# Side chains at the interface between a minibinder and a cupin

The target was a cupin type-2 domain-containing protein.

Target sequence: MAAAPVVKSLAEITPHYIGENRTVRLAVLSGPADGSSTTVVLEIWEPGGSQPDNSHEESTETFVVLQGTARAHSDEHVADLVAGNVIVLPATSVHHIVNSSPTERLYTITVMENDGGFADLILTGPEAFLDDADAAVLGAVLTGV

Starting binder sequence: MDKLVDEGEINGYEYWIYEIEEPSEVSKDRYYTKFYLKGNKHAFARKTLEKAKKLAEDLLSNL

Here is the predicted structure of the unmutated complex.
């Protein structure tokens, strides 16, 4: 008999920071704790926020832009992204994403195909919280048809 | 070829720091902090050796 499905509400998930960076909040939506080798994260990027260049030897990362704008750098490639866009960052690529807005938050769903400890790096970081501006965006996403 | 300039172990996790031979003109980072988690090798770039060492500490200490 297969295990029961795991059901969560976005409003019940605590976001975290990773490392010293305070410009991106990461909320693990699903991952190894749920029996999955794929980790799905809601990421909330403050205006002009970014992560340093990073690379994962065995993991492909997919970013889906829900709201806002981004500039992605992957090796020598550059892409500008808007809501509704999807980018796939191959394993071994050296990449980072920047929220390209000086005033608006960027909201993404990020999928790490092979978790590789990524969920634990997030979950052991400092706790953050969702605020009223996030609730407006998340409510719209959750209630939209 | 990037040059190994430091290595260590934090909380049971080995890490290596490399000085980047040809830094990106975009980021201008000079160092990679590299480590394995669950068989997957991760690299994170930082601008100084001190920050690269601190990154290893920040990420690996609480796992």

All structures and outcomes here were computed, and none was measured in an experiment.

## Strand 4 and its neighbours

The first design carried Arg46Ala, and predicted binding improved relative to the starting sequence. Arg46, on binder strand 4, had only grazed target Glu20 and Pro52, and alanine made no lasting contact. Elsewhere, binder Phe44 settled against target Leu121. Removing a long, little-used side chain may have let the surfaces fit better. This design became the reference, the best so far and the base for subsequent replacements.

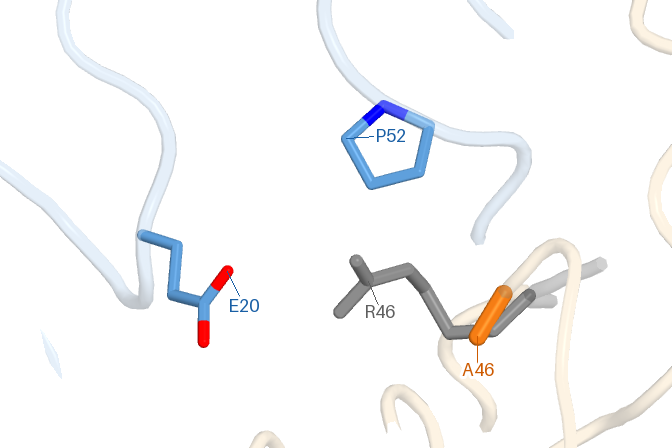
Arg46Ala near target Glu20 and Pro52, with the old side chain in gray, the new one in orange and target residues in blue. Throughout, dashed lines are the polar contacts of just the one model drawn; the text goes by what most predictions agree on, which may be fewer bonds.

Asn40Gly made what was expected to be a far poorer binder than the reference. Asn40, on strand 4, had hydrogen-bonded to target Ser59 and to the backbone of target Glu57 and Glu58, while resting against Glu58 and Gly116. Glycine, having no side chain, only brushed the last two. Losing those bonds to the target loop probably explained much of the decline, and the replacement was discarded.

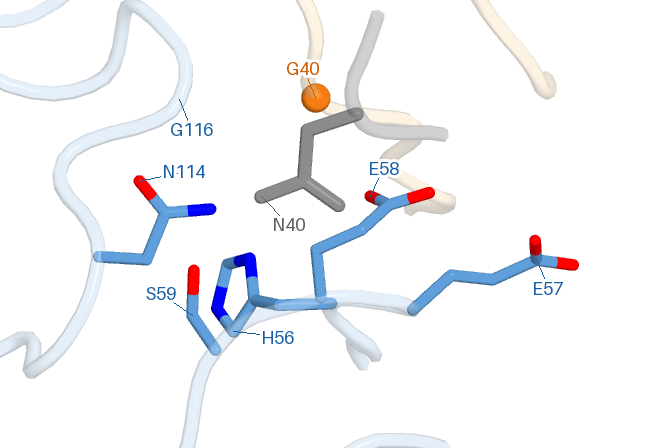
Asn40Gly with target Glu57, Glu58, Ser59 and Gly116.

Introducing His42Gln and Leu63Lys gave much looser predicted binding. His42, on strand 4, had lain against target His56 and hydrogen-bonded to both it and the backbone of target Gly116. Leu63, at the binder's end, had touched Asp120 and Leu121 on a target helix. The variant could not be placed reliably on the target, so its contacts were unknown, and neither replacement could be singled out.

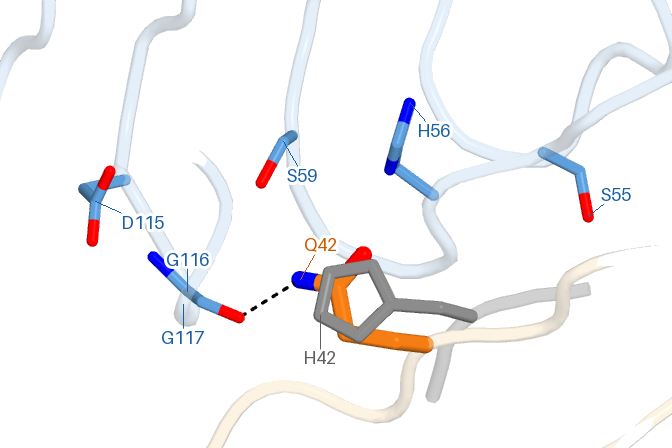
His42Gln with target Ser55, His56 and Gly116.

When the binder carried Ala43Arg and Asp58Ala, its computed affinity rose. On strand 4, Arg43 kept alanine's backbone hydrogen bond to target Ser55 and added packing against that residue. On helix 1, Asp58 had held a negative charge near target Glu20, whereas Ala58 nestled against target Gly19 and Glu20. Binder Leu55 and Leu59 now reached Gly19 too, and Leu59 met target Leu121, although binder Lys54 lost its salt bridge to Glu20. Relief of repulsion and added packing were both plausible causes. The two replacements entered the reference together.

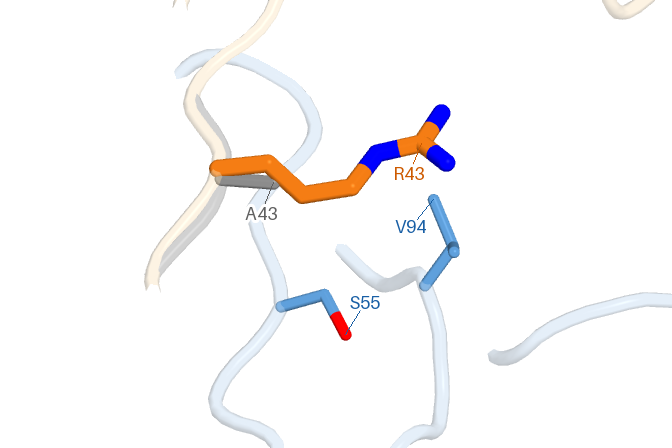
Ala43Arg with target Ser55 and Val94.

Modelled engagement of the target by the Asn40Gln and Lys41Asn design intensified. Gln40, one methylene longer than asparagine, preserved the amide group and the hydrogen bonds to target Glu57, Glu58 and Ser59. Next along strand 4, Asn41 kept the backbone pairing with Glu57 and traded lysine's salt bridge for further hydrogen bonds to that residue. Binder His42 gained packing against target Gly116, while binder Val26 and Ser27 let go of target His73 and Asp53, respectively. A closer polar fit along the strand may have outweighed those losses. Both replacements joined the reference, with their separate contributions unknown.

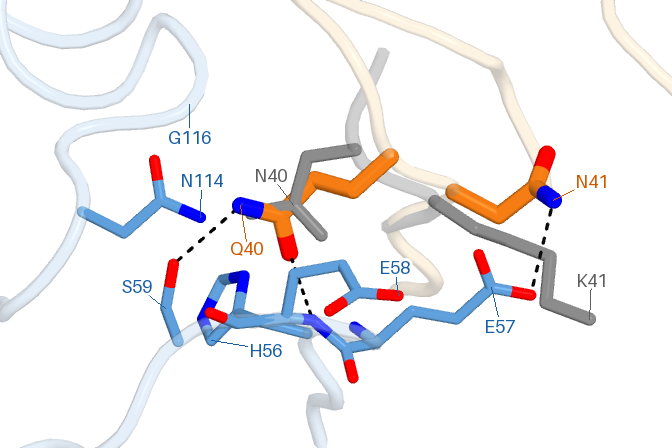
Asn40Gln and Lys41Asn with target Glu57, Glu58, Ser59 and Gly116.

## Helix 1 and the binder's sheet

With Ala58Pro, predicted recognition of the target deteriorated sharply. Proline still touched target Gly19 and Glu20, but binder Lys54 lost its packing against Glu20, and binder Leu55 left Gly19. Proline lacks the backbone NH that a helix uses for hydrogen bonding, so it may have distorted helix 1 and displaced its neighbours. The reference kept alanine.

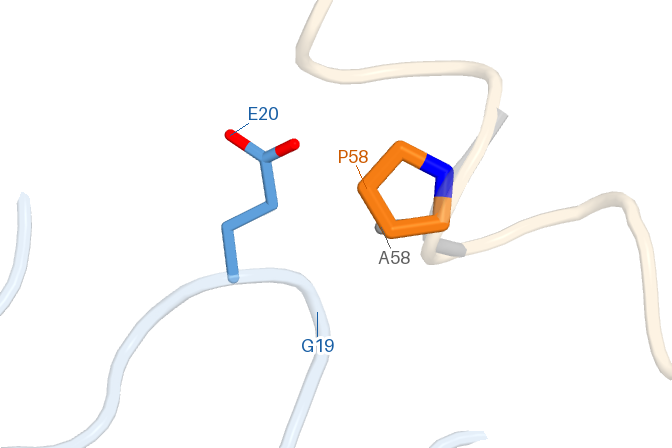
Ala58Pro with target Gly19 and Glu20.

For Phe44Leu with Leu59His, computed binding fell far below that of the reference. Phe44, on strand 4, had rested on target Asn54, and Leu59, on helix 1, had spanned target Ile18, Gly19 and Leu121. No dependable arrangement of the complex emerged. Polar histidine may have suited that greasy patch poorly, but the loss of the phenyl ring could also have mattered.

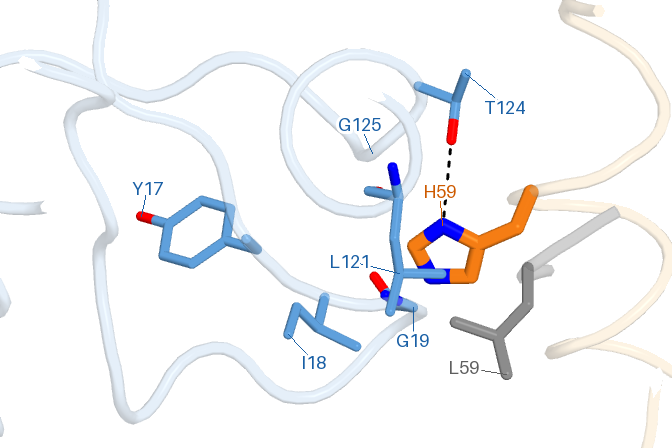
Leu59His with target Ile18, Gly19 and Leu121.

Phe35Leu and Arg43Phe made a binder predicted to be about on par with the reference. On strand 3, Leu35 gave up phenylalanine's contact with target Leu121, and nearby binder Lys38 lost its salt bridge to target Asp120. Phe43 retained the backbone bond and packing at target Ser55 and also reached target Glu57. Either both positions were tolerant or a gain offset a loss. Neither replacement was adopted.

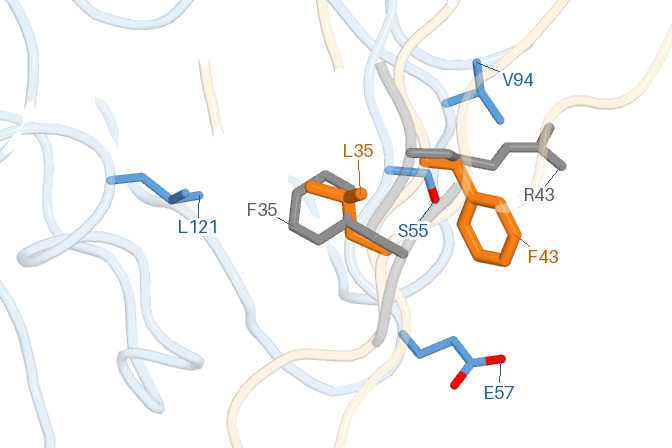
Arg43Phe and Phe35Leu with target Ser55, Glu57 and Leu121.

Introducing Gln40Met and Lys54Arg greatly loosened modelled binding. Met40 lay against target His56, Glu58, Ser59, Asn114 and Gly116, but made none of glutamine's hydrogen bonds. On helix 1, Arg54 kept lysine's packing against target Glu20 and added a salt bridge. Broader contact and a new charge pair apparently could not make up for the lost amide, although this design did not separate the two replacements.

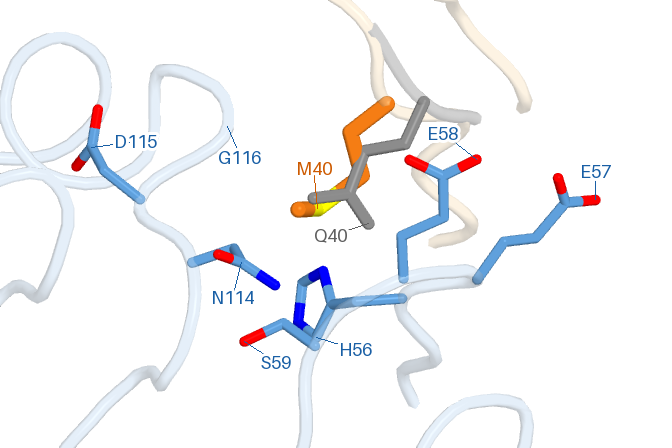
Gln40Met with target His56, Glu58, Ser59, Asn114 and Gly116.

When the binder carried Gln40Met and His42Gln, its expected affinity dropped steeply. Methionine again exchanged the hydrogen bonds to the target loop for packing alone. Gln42 reproduced histidine's hydrogen bonds to target His56 and Gly116, but not its packing against them. One position had thus lost polar bonds and the other the fit of a flat ring, and either loss could have contributed.

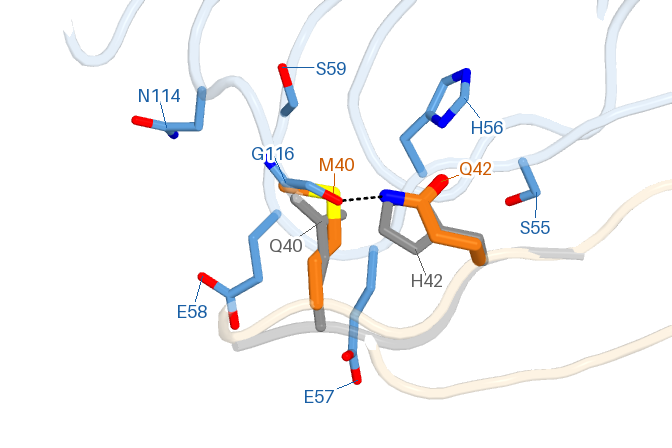
Gln40Met and His42Gln with target His56, Glu58, Ser59 and Gly116.

Predicted engagement by the Leu55Gln and Ala58His design waned. Both helix 1 positions kept their contacts, Gln55 with target Gly19 and His58 with target Gly19 and Glu20, and Gln55 even added a hydrogen bond to the Glu20 backbone. The contacts did not explain the decline. One possibility was that stripping water from these polar side chains cost more than the new bond returned.

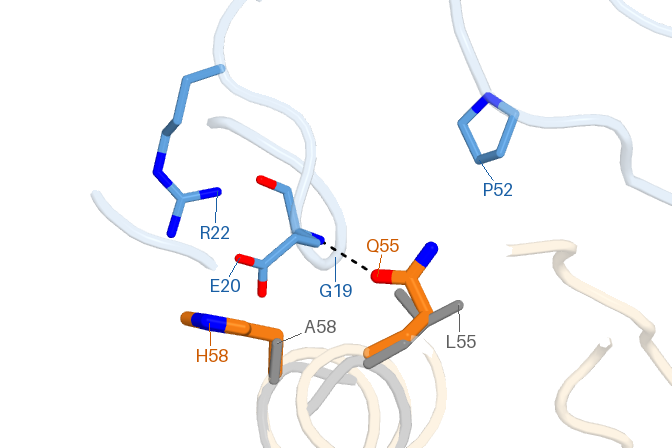
Ala58His and Leu55Gln with target Gly19 and Glu20.

## Around the turn between strands 3 and 4

With Leu37Glu and Lys41's successor changed by Asn41Arg, computed recognition deteriorated severely. Leu37, on strand 3, had sat against target Gly117 and Leu121, while Asn41 had hydrogen-bonded to target Glu57. The variant's position on the target was too uncertain to read new contacts. A carboxylate beside a nonpolar surface and the acidic target Asp120 seemed unfavorable, but arginine's share in the result was unknown.

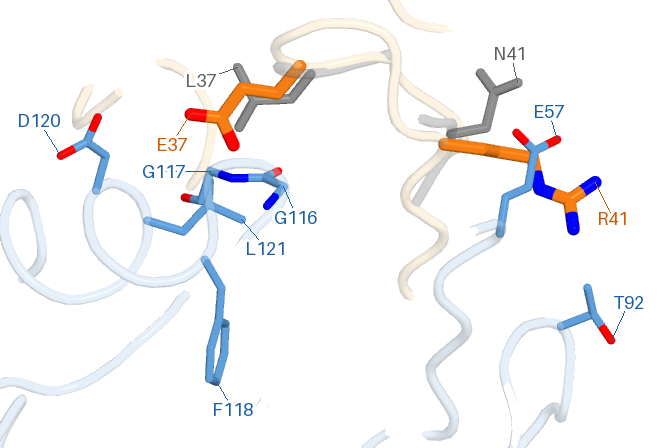
Asn41Arg and Leu37Glu, laid onto the earlier design's pose, with target Glu57, Gly117, Asp120 and Leu121.

For Gln40Met with Ala45Val, predicted binding was much weaker than in the reference. Val45, on strand 4, preserved alanine's backbone bond and packing with target Asp53. Met40 touched target His56, Asn114 and Gly116 without hydrogen bonding. The binder also shifted on the target, and its Asn41 lost some of its bonds to target Glu57. The missing amide was again a suspect, though valine's branched bulk might have contributed to the shift.

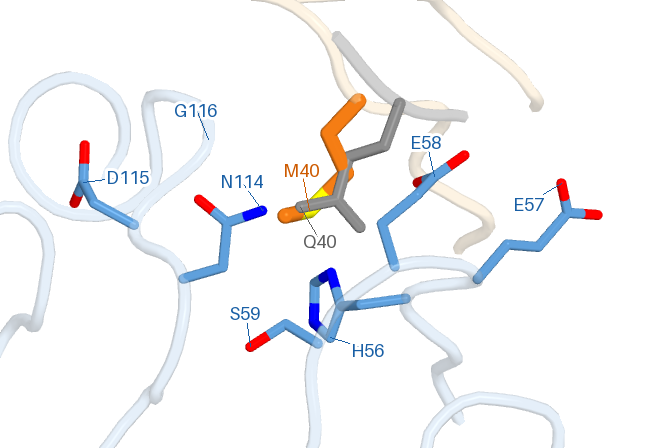
Gln40Met with target His56, Glu57, Asn114 and Gly116.

Leu37Ala made a far poorer binder in the prediction. Leucine had covered target Gly117 and Leu121, and with only a methyl group there, no trustworthy bound structure was found. Because this replacement came alone, it tied the loss to position 37. Nonpolar bulk was probably needed there, whether to meet the target or to support the binder's own fold.

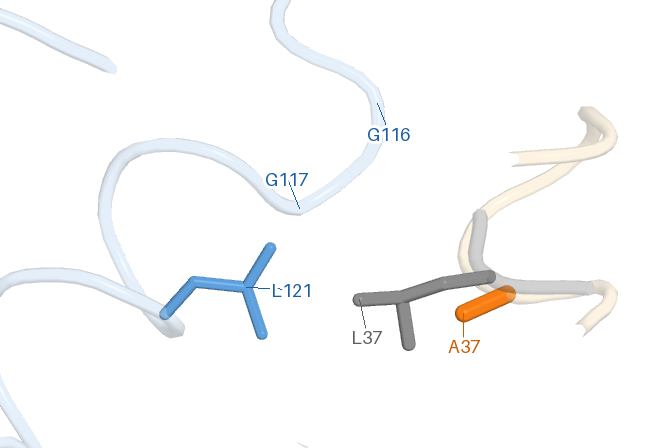
Leu37Ala with target Gly116, Gly117 and Leu121.

Introducing Gln40His and Lys54Arg gave far looser computed binding. His40 stayed against target Glu58 and Gly116 but lost glutamine's hydrogen bonds. Arg54 again formed a salt bridge to target Glu20, while the one between binder Lys38 and target Asp120 disappeared. Histidine can hydrogen-bond, but its rigid ring may have presented its polar atoms at unsuitable angles. Lys54Arg was never tried alone, so its own effect remained open.

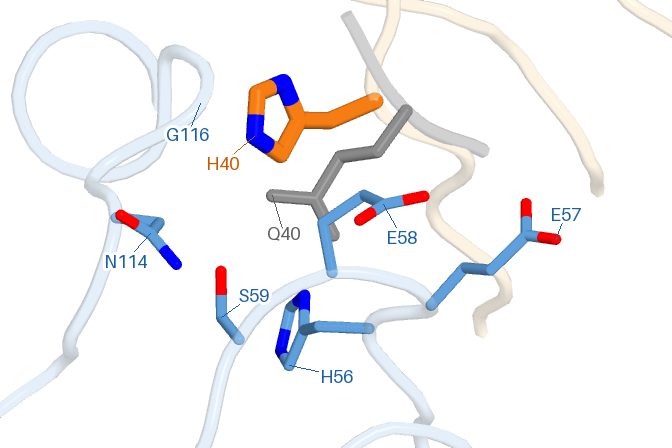
Gln40His with target Glu57, Glu58, Ser59 and Gly116.

## Facing the target's loops and helix

When the binder carried Gly39Lys and Ala58Ile, its modelled affinity fell a long way. Loop position 39 only skimmed target Glu58, before and after. Ile58 still met target Gly19 and Glu20, but binder Leu55 lost Gly19 and binder Leu59 lost target Ile18, even as binder Lys51 and Lys54 formed salt bridges to Glu20. Isoleucine may have propped helix 1 away from the target, or the turn may have needed glycine's flexibility.

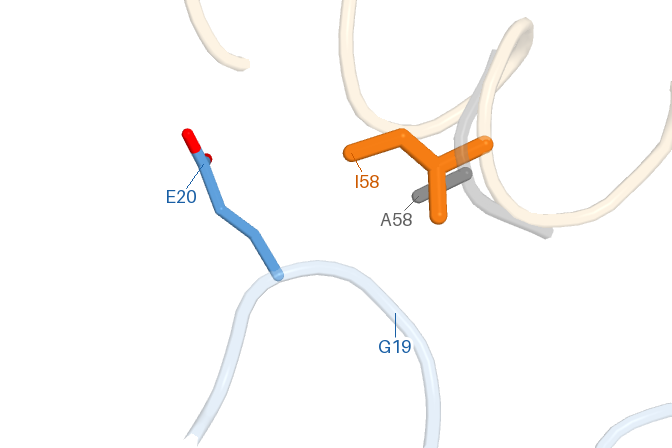
Ala58Ile with target Gly19 and Glu20.

Engagement by the Leu37Met and Lys38Tyr design was predicted to weaken. Met37 maintained leucine's contacts with target Gly117 and Leu121. In the adjoining loop, Tyr38 stayed against target Gly116 and Gly117 but offered target Asp120 a hydrogen bond in place of a salt bridge. Losing that charge pair was a plausible cause, as was methionine's greater flexibility.

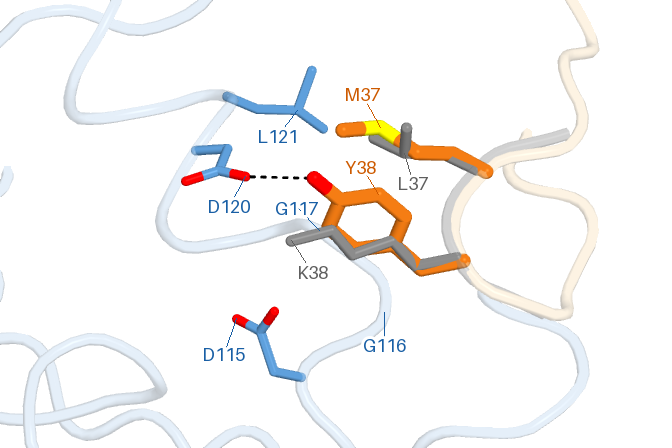
Lys38Tyr and Leu37Met with target Gly116, Gly117, Asp120 and Leu121.

With Gln40Pro, expected recognition deteriorated greatly. Proline retained only the packing against target Glu58, and all of glutamine's hydrogen bonds were gone. Binder Arg43 also lost its packing against target Ser55. As with glycine, this single replacement suggested that the amide mattered, though proline's constrained backbone may have added to the cost.

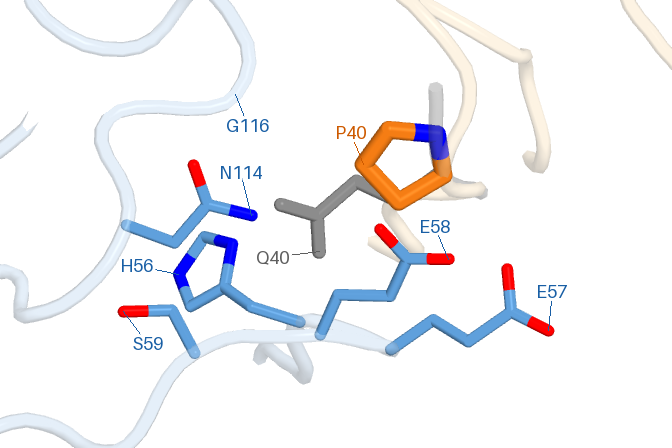
Gln40Pro with target Glu57, Glu58 and Ser59.

For Leu59Arg with Leu63Val, predicted binding declined steeply relative to the reference. Both leucines had touched target Leu121, with Leu59 also reaching target Ile18 and Gly19, and Leu63 target Asp120. The new complex was too uncertain to interpret. A charge facing this nonpolar patch, valine's shorter reach, or both could have been responsible.

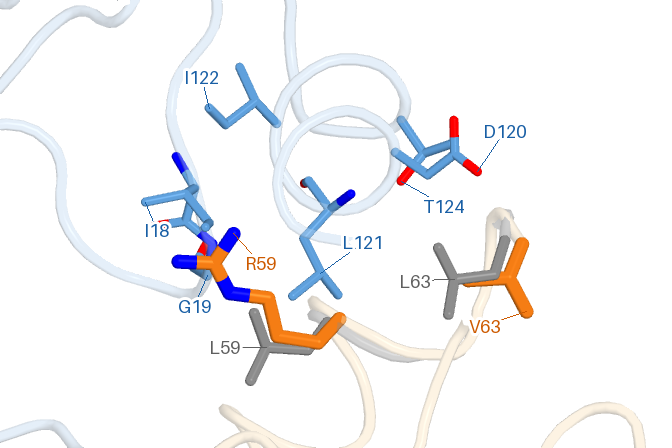
Leu59Arg and Leu63Val, laid onto the earlier design's pose, with target Ile18, Gly19, Asp120 and Leu121.

## The whole interface

The best design was the fifth, which combined Asn40Gln, Lys41Asn, Ala43Arg, Arg46Ala and Asp58Ala. It was predicted to bind far better than the starting sequence, and its interface was modelled with confidence.

Final binder sequence: MDKLVDEGEINGYEYWIYEIEEPSEVSKDRYYTKFYLKGQNHRFAAKTLEKAKKLAEALLSNL

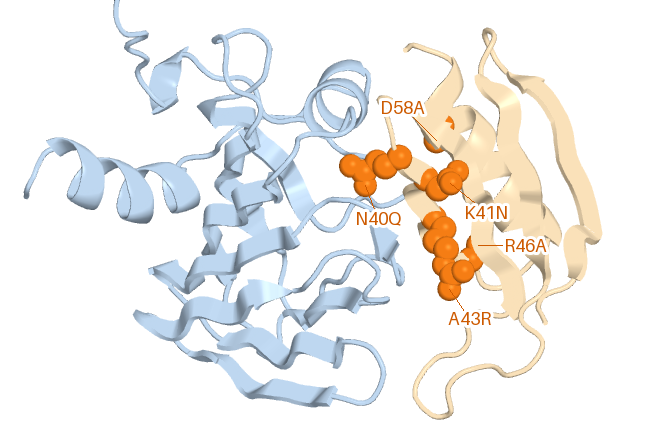
The whole final complex, with the target in pale blue, the binder in pale orange and the side chains that differ from the start as orange spheres.

The predictions favored a binder whose strand 4 paired, through the backbone at positions 41, 43 and 45, with target Glu57, Ser55 and Asp53. They favored an amide at binder position 40, glutamine or asparagine, to hydrogen-bond with the target loop from Glu57 to Ser59. Every design with glycine, proline, methionine or histidine there fared far worse. The best design also used Asn41 for hydrogen bonds and His42 for both bonding and packing, while position 43 seemed to accept arginine or phenylalanine, and alanine was preferred to arginine at 46.

Around target Leu121, the predictions favored leucine at binder positions 37, 59 and 63, with Lys38 nearby to pair with target Asp120. Of these, only position 37 was tested alone. Opposite target Gly19 and Glu20, they favored small, neutral alanine at binder position 58. The choices to avoid were proline at 58, a shortened side chain at 37 and loss of the amide at 40, along with, on the less direct evidence of paired replacements, bulk or negative charge at 58 and polar or charged residues in place of the interface leucines.